Engineer: What does the starting antibody Fv touch on its target, small archaeal modifier protein 3 from Haloferax volcanii?

The target is: MELELRFFATFREVVGQKSIYWRVDDDATVGDVLRSLEAEYDGLAGRLIEDGEVKPHVNVLKNGREVVHLDGMATALDDGDAVSVFPPVAGG

The starting design is: VH: QVQLVQSGAEVKKPGASVKVSCKASGYTLTDNTINWMRQAPGQGLEWMGWINLVSGSTKYADKFQGRVTFTLDTSISTAYMELSRLRSDDTAVYYCARPDDDDDHILLYWGQGTLVTVSS VL: DVVMTQSPLSLPVTLGQPASISCRSSQSLLTINGDILLHWYLQKPGQSPQLLIYKGSNRASGVPDRFSGSGSGTDFTLKISRVEAEDVGVYYCMQNLRIPPTFGQGTKLEIK

Predicted complex (target, then binder):
């Protein structure tokens, strides 16, 4: 499936674009996306995930809804979903 | 308006390094990138990576990982590309390019190119 | 990597005649937002590449309306309705959907 990944503030600077289009397996979760981002971008490594959860003060949204209010890292994704990734408020 | 001016042509021996500069003018640095491409004589264009103009974060194409380094001097609005352990097949014109401010999927502004010749 | 394949690689054209250049991508370049992340560049002799067409069909600023782009998710065409002497150079298609961004091999347009 294909996702739109959106980046803000200092995360945008690391990724080099406001948004990218990210292909993942049809059963991928938000956690899978965050792990693949940390693997692809050195500047994101250790900045999205802590102890198997979304890092404190990092906000991840699925179609405008915070994933902490869904299933967190296990949040399911569908083709065409938008995932937005925000750094800590003081950073952005 | 935006201009990218690159350093002059260079001749190097195999095993040496080269450092190409790319100076931006016409606008203040933004949260955009400088992309680096090269073009071997009679060949097409190849993307080498980018550097972010605010953070200095880098992305390198896998082919160049470990041999290329991008750096930035914000005080003079200049990005640098250094390629080490040069081989004869590194002979090319090297370009810097910057995306459009509104749509960063579009490489809009290009430097004039820098010929690097690697010969024994 | 997304492979970009251009044809023809050499295109001799008579002044005033139409020209057509094909580009094929190994993956769809159509985004979920309906944008096509396929761009066309002209590299005139001794110059750096300059943007002609962005996102499949949009002319860049200052590009004459005799240039047009069209295409689907994998098959793209650049057309010149009436070739002028200033159109000589190498034409490249480029995708910027997937990392790394990749270019076609180029099509050298010459006046015969």
């Amino acid at each position: 499936m294909e996702l739109e990944l959106r980046f803000f503030a200092t995360f945008r600077e690391v990724v080099g674009q406001k948004s990218i289009y990210w292909r993942v397996d049809d059963d991928a979760t938000v956690g899978d996306v965050l792990r693949s981002l940390e693997a692809e971008y050195d500047g994101l490594a250790g900045r999205l995930i802590e102890d198997g959860e979304v890092k404190p003060h990092v906000n991840v949204l699925k179609n405008g809804r915070e994933v902490v209010h869904l299933d967190g890292m296990a949040t399911a994704l569908d083709d065409g979903d938008a995932v937005s990734v925000f750094p800590p408020v003081a950073g952005g | 308006q935006v201009q990218l001016v690159q350093s002059g042509a260079e001749v190097k021996k195999p095993g040496a390094s080269v450092k190409v500069s790319c100076k931006a003018s016409g606008y203040t640095l933004t949260d955009n990138t400088i992309n680096w491409m090269r073009q071997a004589p009679g060949q097409g264009l190849e993307w080498m990576g980018w550097i972010n103009l605010v953070s200095g974060s880098t992305k390198y194409a896998d082919k160049f990982q470990g041999r290329v380094t991008f750096t930035l001097d914000t005080s003079i609005s200049t990005a640098y590309m250094e390629l080490s352990r040069l081989r004869s097949d590194d002979t090319a014109v090297y370009y810097c390019a910057r995306p459009d401010d509104d749509d960063d999927h579009i490489l809009l502004y290009w430097g004039q190119g820098t010929l690097v010749t690697v010969s024994s | 990597d997304v492979v970009m394949t251009q044809s023809p690689l050499s295109l001799p054209v008579t002044l005033g005649q139409p020209a057509s250049i094909s580009c094929r991508s190994s993956q769809s370049l159509l985004t979920i937002n309906g944008d096509i992340l396929l761009h066309w560049y002209l590299q005139k002799p001794g110059q750096s590449p300059q943007l002609l067409i962005y996102k499949g069909s949009n002319r860049a600023s200052g590009v004459p309306d005799r240039f047009s782009g069209s295409g689907s998710g994998t098959d793209f065409t650049l057309k010149i309705s009436r070739v002028e002497a200033e159109d000589v150079g190498v034409y490249y298609c480029m995708q910027n959907l997937r990392i790394p961004p990749t270019f076609g091999q180029g099509t050298k347009l010459e006046i015969k």

Analyst: Every effect I describe rests on a computed assessment of a predicted structure, so neither structures nor outcomes are measured. HC and LC mark the binder's heavy and light chains, each numbered sequentially rather than by an antibody scheme. Residues without a chain label are the target's.

The second HC loop lies against E13, V15 and G16, with HC K59 reaching E40. The third HC loop hydrogen-bonds along Q17, K18 and S19. The LC loops gather around Y21 on a target strand and reach the acidic E2 and E4.

Engineer: Is HC D104Y harmful or helpful to the predicted complex?

Analyst: Very harmful. The aspartate lies against Q17 and hydrogen-bonds to the K18 backbone. With tyrosine there is no reliable pose, which suggests that a bulky ring cannot replace this small polar group.

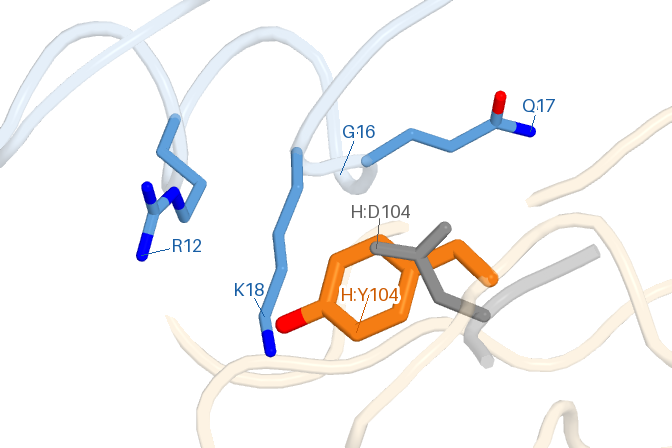
HC D104Y, with the old side chain gray, the new one orange, and target R12, G16, Q17 and K18 blue. Here and below, any dashes link polar atoms that lie close in one sampled model; the discussion ignores those that don't recur across predictions.

Engineer: How does HC D31N with LC T31H/N33H look for binding?

Analyst: Poor; predicted binding deteriorates sharply. Beforehand, HC D31 grazes E13, LC T31 rests on Y21, and LC N33 hydrogen-bonds to E4 and Y21. The mutant cannot be placed with confidence, and no single change can take the blame.

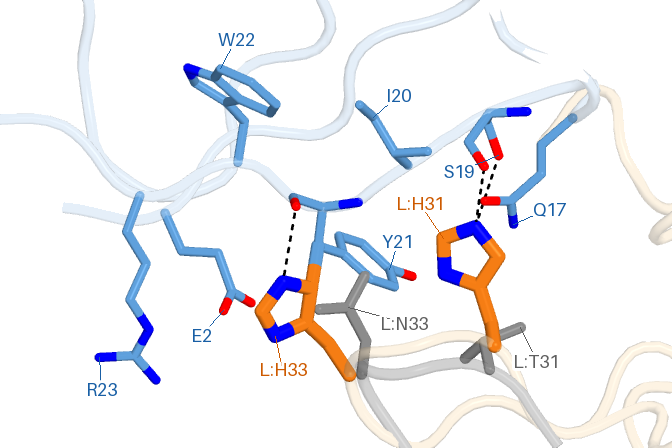
LC T31H/N33H near target E2 and S19 through R23, with the old binder overlaid on the new pose.

Engineer: Is the LC R98W mutant predicted to bind more strongly?

Analyst: No, it appears to bind far more weakly. Arginine forms a salt bridge with E2 and hydrogen-bonds to the Y21 backbone, despite the like-charged R23 nearby. Tryptophan leaves the pose uncertain, so those bonds probably outweigh any repulsion.

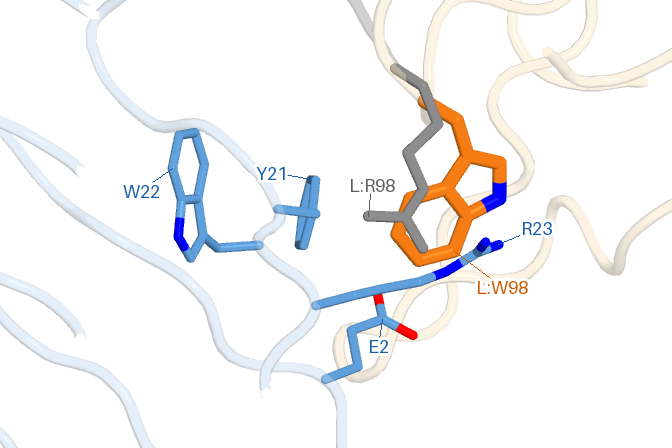
LC R98W with target E2, Y21, W22 and R23.

Engineer: Does HC D31N/H105Y with LC N33H sacrifice binding strength?

Analyst: No, predicted strength improves, and this becomes the working design. HC Y105 keeps histidine's hydrogen bonds to Q17 and the S19 backbone and its contact with Y21, while adding packing against Q17. LC H33 keeps the bond to E4 and trades the bond to Y21 for packing on both. HC N31 only brushes K18.

The larger rings may cover the target better, even though some neighbouring contacts go, but the changes arrive together and share the credit.

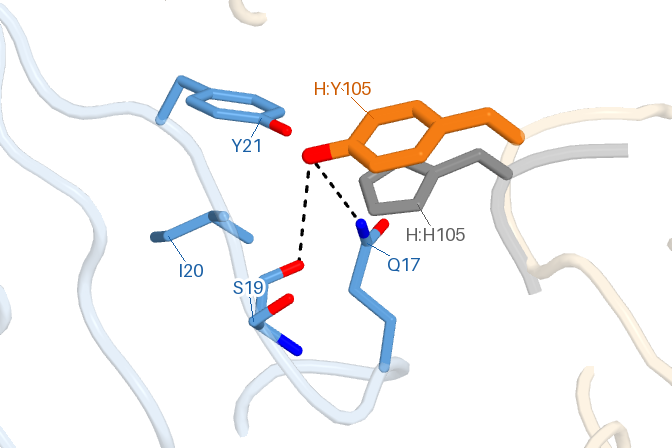
HC H105Y with target Q17, S19, I20 and Y21.

Engineer: Is binding better after HC V54N, or not?

Analyst: Better, yes, in the prediction. Valine hardly reaches E13 in the working design, whereas asparagine hydrogen-bonds to it. An amide donor plausibly suits that glutamate better than a hydrocarbon does. The change is carried forward.

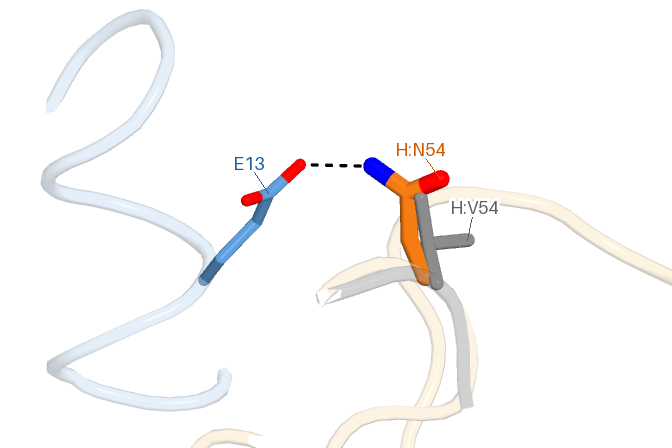
HC V54N beside target E13.

Engineer: Does HC K59Y help or harm the modelled complex?

Analyst: It probably harms it, so lysine stays. Tyrosine still lies against E40 and Y41 and hydrogen-bonds to E40, but gives up lysine's salt bridge and backbone bond there. Charge pairing may be the difference.

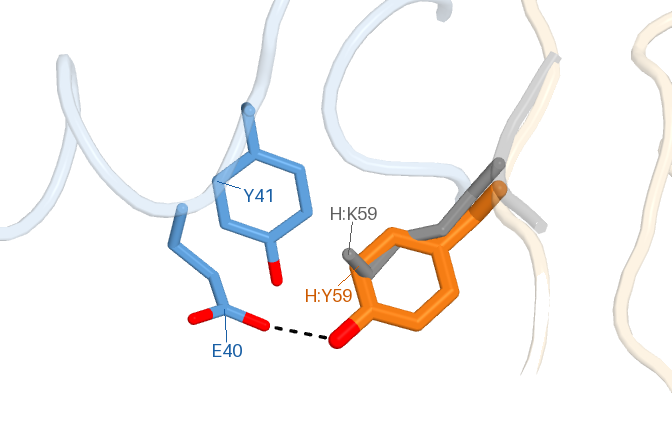
HC K59Y beside target E40 and Y41.

Engineer: How does LC L97F look for binding?

Analyst: Poor; computed binding declines. Both side chains rest against Y21, so the local contacts don't explain it. Elsewhere HC N31 gains contact with R12, and a salt bridge that the working design makes between HC D104 and K18 disappears.

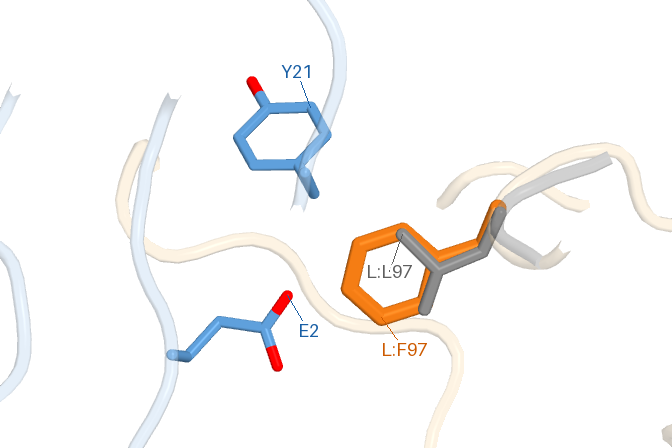
LC L97F with target E2 and Y21.

Engineer: Is HC N52Q/Y105H with LC H33N expected to bind more strongly?

Analyst: No, much more weakly. HC Q52 touches E13 just as asparagine does. HC H105 holds the S19 backbone but loses Q17 and Y21, and LC N33 hydrogen-bonds to E4 and Y21 without histidine's packing. Reduced ring contact is a plausible cause, though the glutamine may contribute.

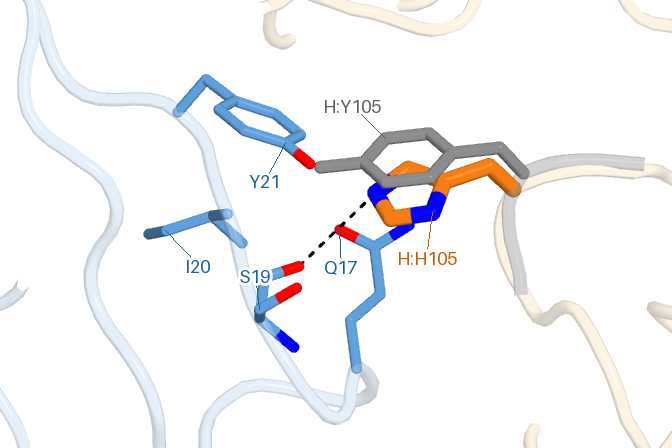
HC Y105H with target Q17, S19, I20 and Y21.

Engineer: Does HC N54S/Y105H with LC H33N sacrifice binding strength?

Analyst: Yes, predicted strength drops. The same two reversions shed the same packing, and serine at HC 54 loses the hydrogen bond to E13, perhaps because it is too short. Their individual costs cannot be separated here.

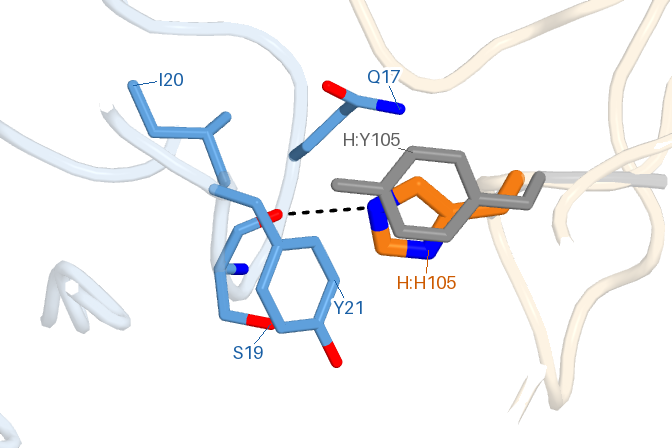
HC Y105H in this mutant, beside target Q17 and S19 through Y21.

Engineer: Is binding better after HC W50M/S55N with LC I99K, or not?

Analyst: Not. It's predicted to be far worse. Methionine loses tryptophan's hold on V15 and G16. HC N55 exchanges contact with E13 for a bond to the V14 backbone, and LC 99 remains marginal near Y41. Uncovering V15 and G16 is a reasonable suspect, but it isn't isolated.

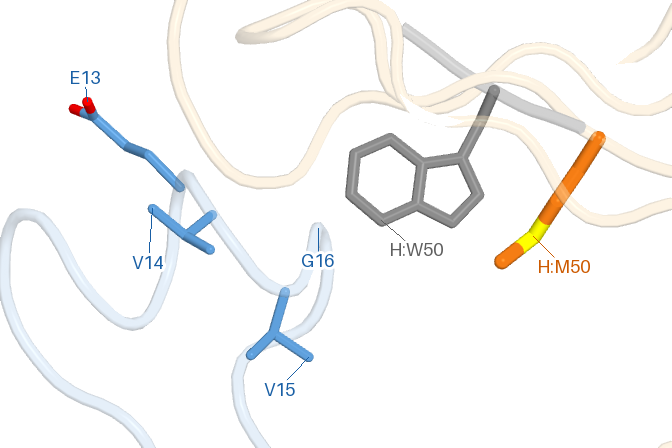
HC W50M with target E13 through G16.

Engineer: Is HC Y105L harmful or helpful to the complex?

Analyst: Severely harmful in the prediction, with no dependable pose. Tyrosine spans Q17, the S19 backbone and Y21. Leucine has neither a flat ring nor a polar group, so hydrophobicity alone seems insufficient here.

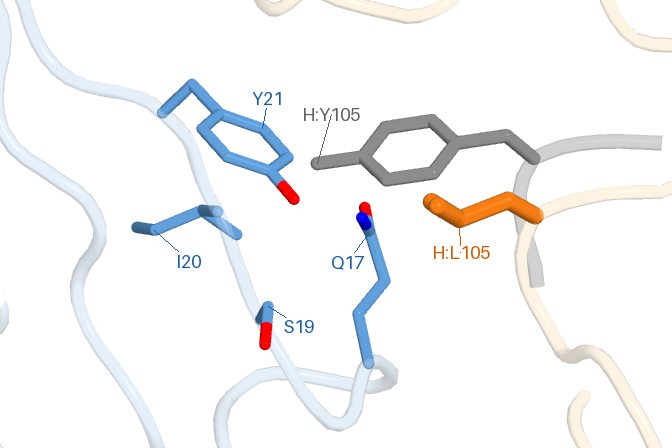
HC Y105L with target Q17, S19, I20 and Y21.

Engineer: How does LC I32P/L97A/I99D look for binding?

Analyst: Very poor; modelled binding falls steeply and the pose is unreliable. In the working design, LC I32 touches E2, E4, Y21 and G80, LC L97 meets Y21, and LC I99 skims E40 and Y41. Proline could distort the loop, alanine removes packing surface, and aspartate could repel E40. Any of these might contribute.

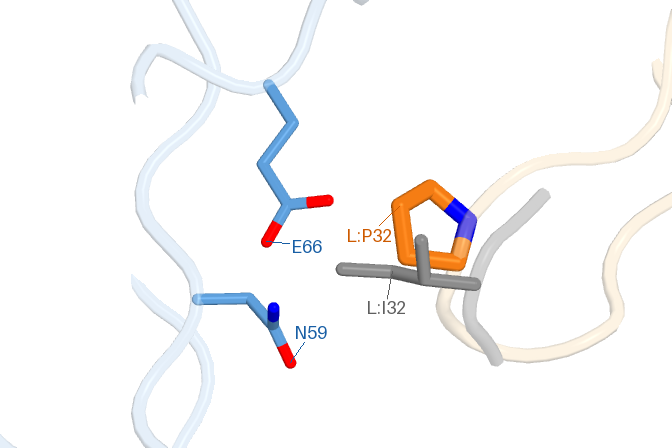
LC I32P with target N59 and E66, the old binder overlaid on the new pose.

Engineer: Is the HC N31K mutant predicted to bind more strongly?

Analyst: No, it appears weaker. Asparagine only grazes E13, and lysine finds no lasting contact. The HC D104 salt bridge to K18 also goes, but these differences offer no firm explanation.

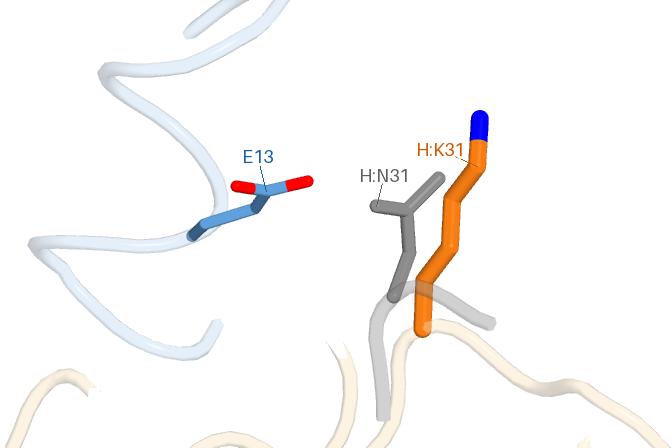
HC N31K near target E13.

Engineer: Does LC T31Q sacrifice binding strength?

Analyst: Yes, the predicted loss is large. Threonine sits against Y21, and with glutamine no trustworthy pose emerges. The earlier mutant carrying histidine here also fares badly, which suggests there is room only for a compact side chain.

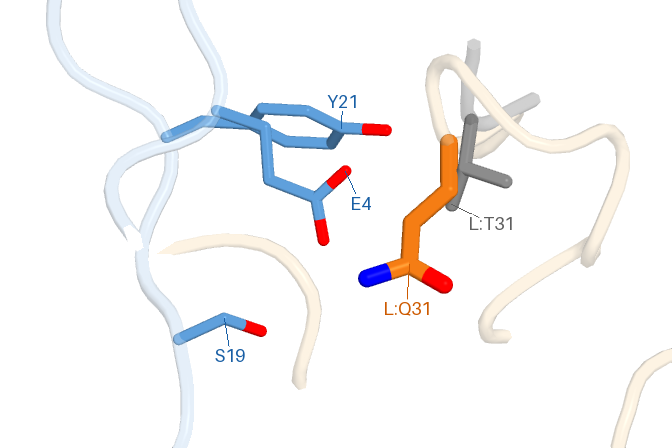
LC T31Q with target E4, S19 and Y21, the old binder overlaid on the new pose.

Engineer: Is binding better after HC L29S with LC L30V/D35I, or not?

Analyst: Probably worse, by the prediction. None of the original residues steadily touches the target, and of the replacements only LC I35 brushes Y21. Yet LC H33 loses its bond to E4 and its packing on Y21, so the changes may act indirectly through loop shape.

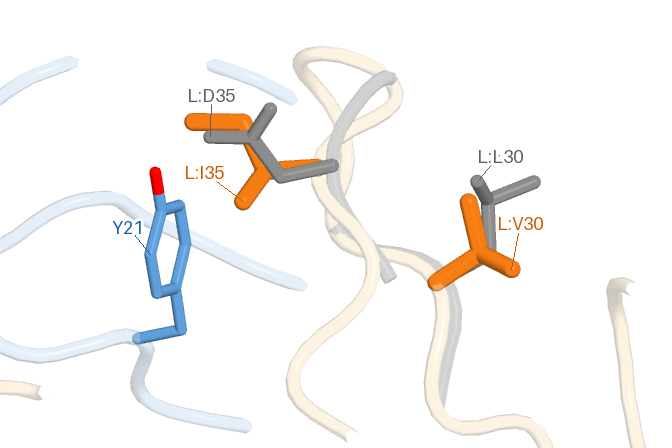
LC L30V/D35I near target Y21.

Engineer: Is LC H33N alone harmful or helpful?

Analyst: Harmful to the modelled complex. Asparagine hydrogen-bonds to E4 and Y21 but lacks histidine's packing against them. This isolates a benefit from LC H33 and suggests that its ring contact is worth more than a hydrogen bond to Y21.

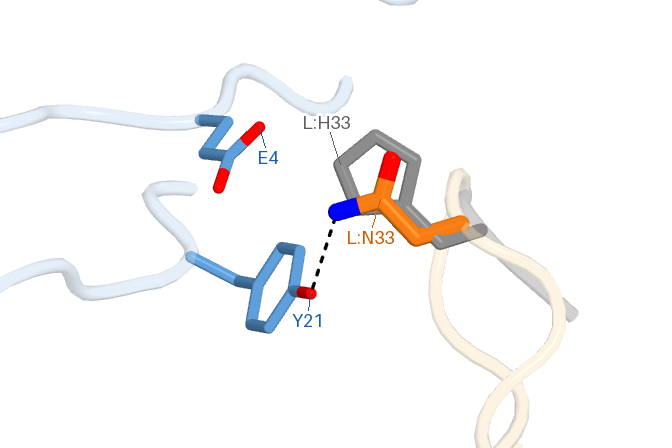
LC H33N beside target E4 and Y21.

Engineer: How does LC H33I look for binding?

Analyst: Poor; expected binding deteriorates greatly, and the pose becomes uncertain. Isoleucine offers packing surface, but its side chain cannot hydrogen-bond to E4 as histidine and asparagine do. That bond likely matters, and the branched shape may also fit badly.

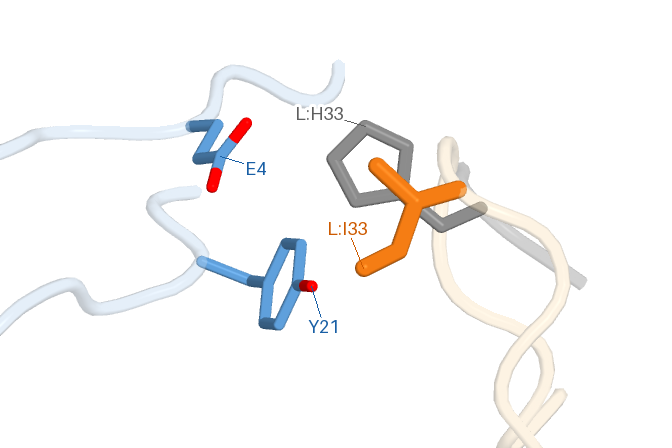
LC H33I beside target E4 and Y21.

Engineer: Is the HC W50F mutant predicted to bind more strongly?

Analyst: Yes, it appears to, and the change is kept. Phenylalanine covers V15 and G16 as tryptophan does, unlike the earlier methionine. The smaller ring may fit more easily, but the contacts don't explain the gain. The HC D104 salt bridge to K18 and the HC Y105 bond to Q17 both disappear, so neither seems essential.

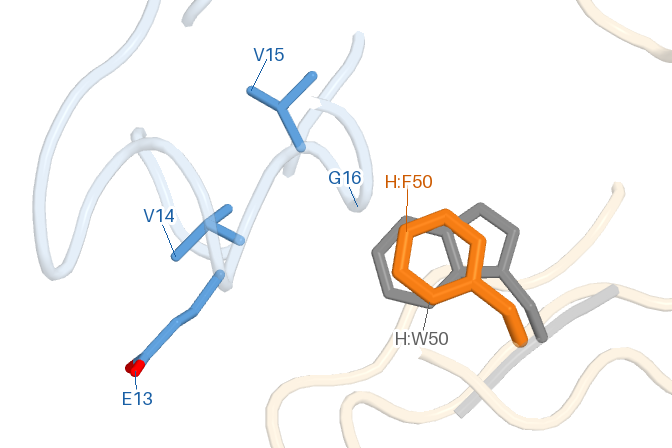
HC W50F with target E13 through G16.

Engineer: Which design comes out best overall?

Analyst: The one carrying HC D31N/W50F/V54N/H105Y and LC N33H. It is predicted to bind far better than the start, with a confidently modelled interface.

Its sequence is: VH: QVQLVQSGAEVKKPGASVKVSCKASGYTLTNNTINWMRQAPGQGLEWMGFINLNSGSTKYADKFQGRVTFTLDTSISTAYMELSRLRSDDTAVYYCARPDDDDDYILLYWGQGTLVTVSS VL: DVVMTQSPLSLPVTLGQPASISCRSSQSLLTIHGDILLHWYLQKPGQSPQLLIYKGSNRASGVPDRFSGSGSGTDFTLKISRVEAEDVGVYYCMQNLRIPPTFGQGTKLEIK

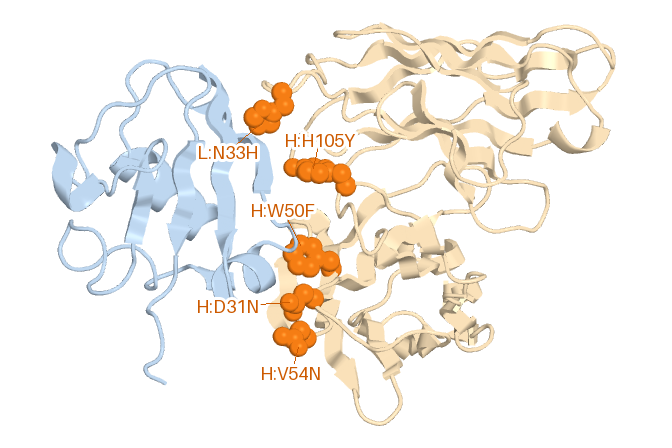
The final complex, with the target pale blue, the binder pale orange, and side chains that differ from the start as orange spheres.

Engineer: What does this target want from a binder?

Analyst: The predictions favor a close fit around Y21, made by LC T31, LC I32, LC L37 and LC L97 together with rings that can also hydrogen-bond: LC H33 to E4, and HC Y105 to the S19 backbone. They favor an aromatic at HC 50 over V15 and G16, preferably phenylalanine, an amide at HC 54 for E13, and the small HC D104 at the K18 backbone. Positive charge appears to suit LC 98 opposite E2, and probably HC 59 opposite E40.

They argue against extra bulk at LC 31, LC 97 or HC 104, purely aliphatic side chains at LC 33 or HC 105, and exchanging the basic residues facing E2 and E40 for aromatics.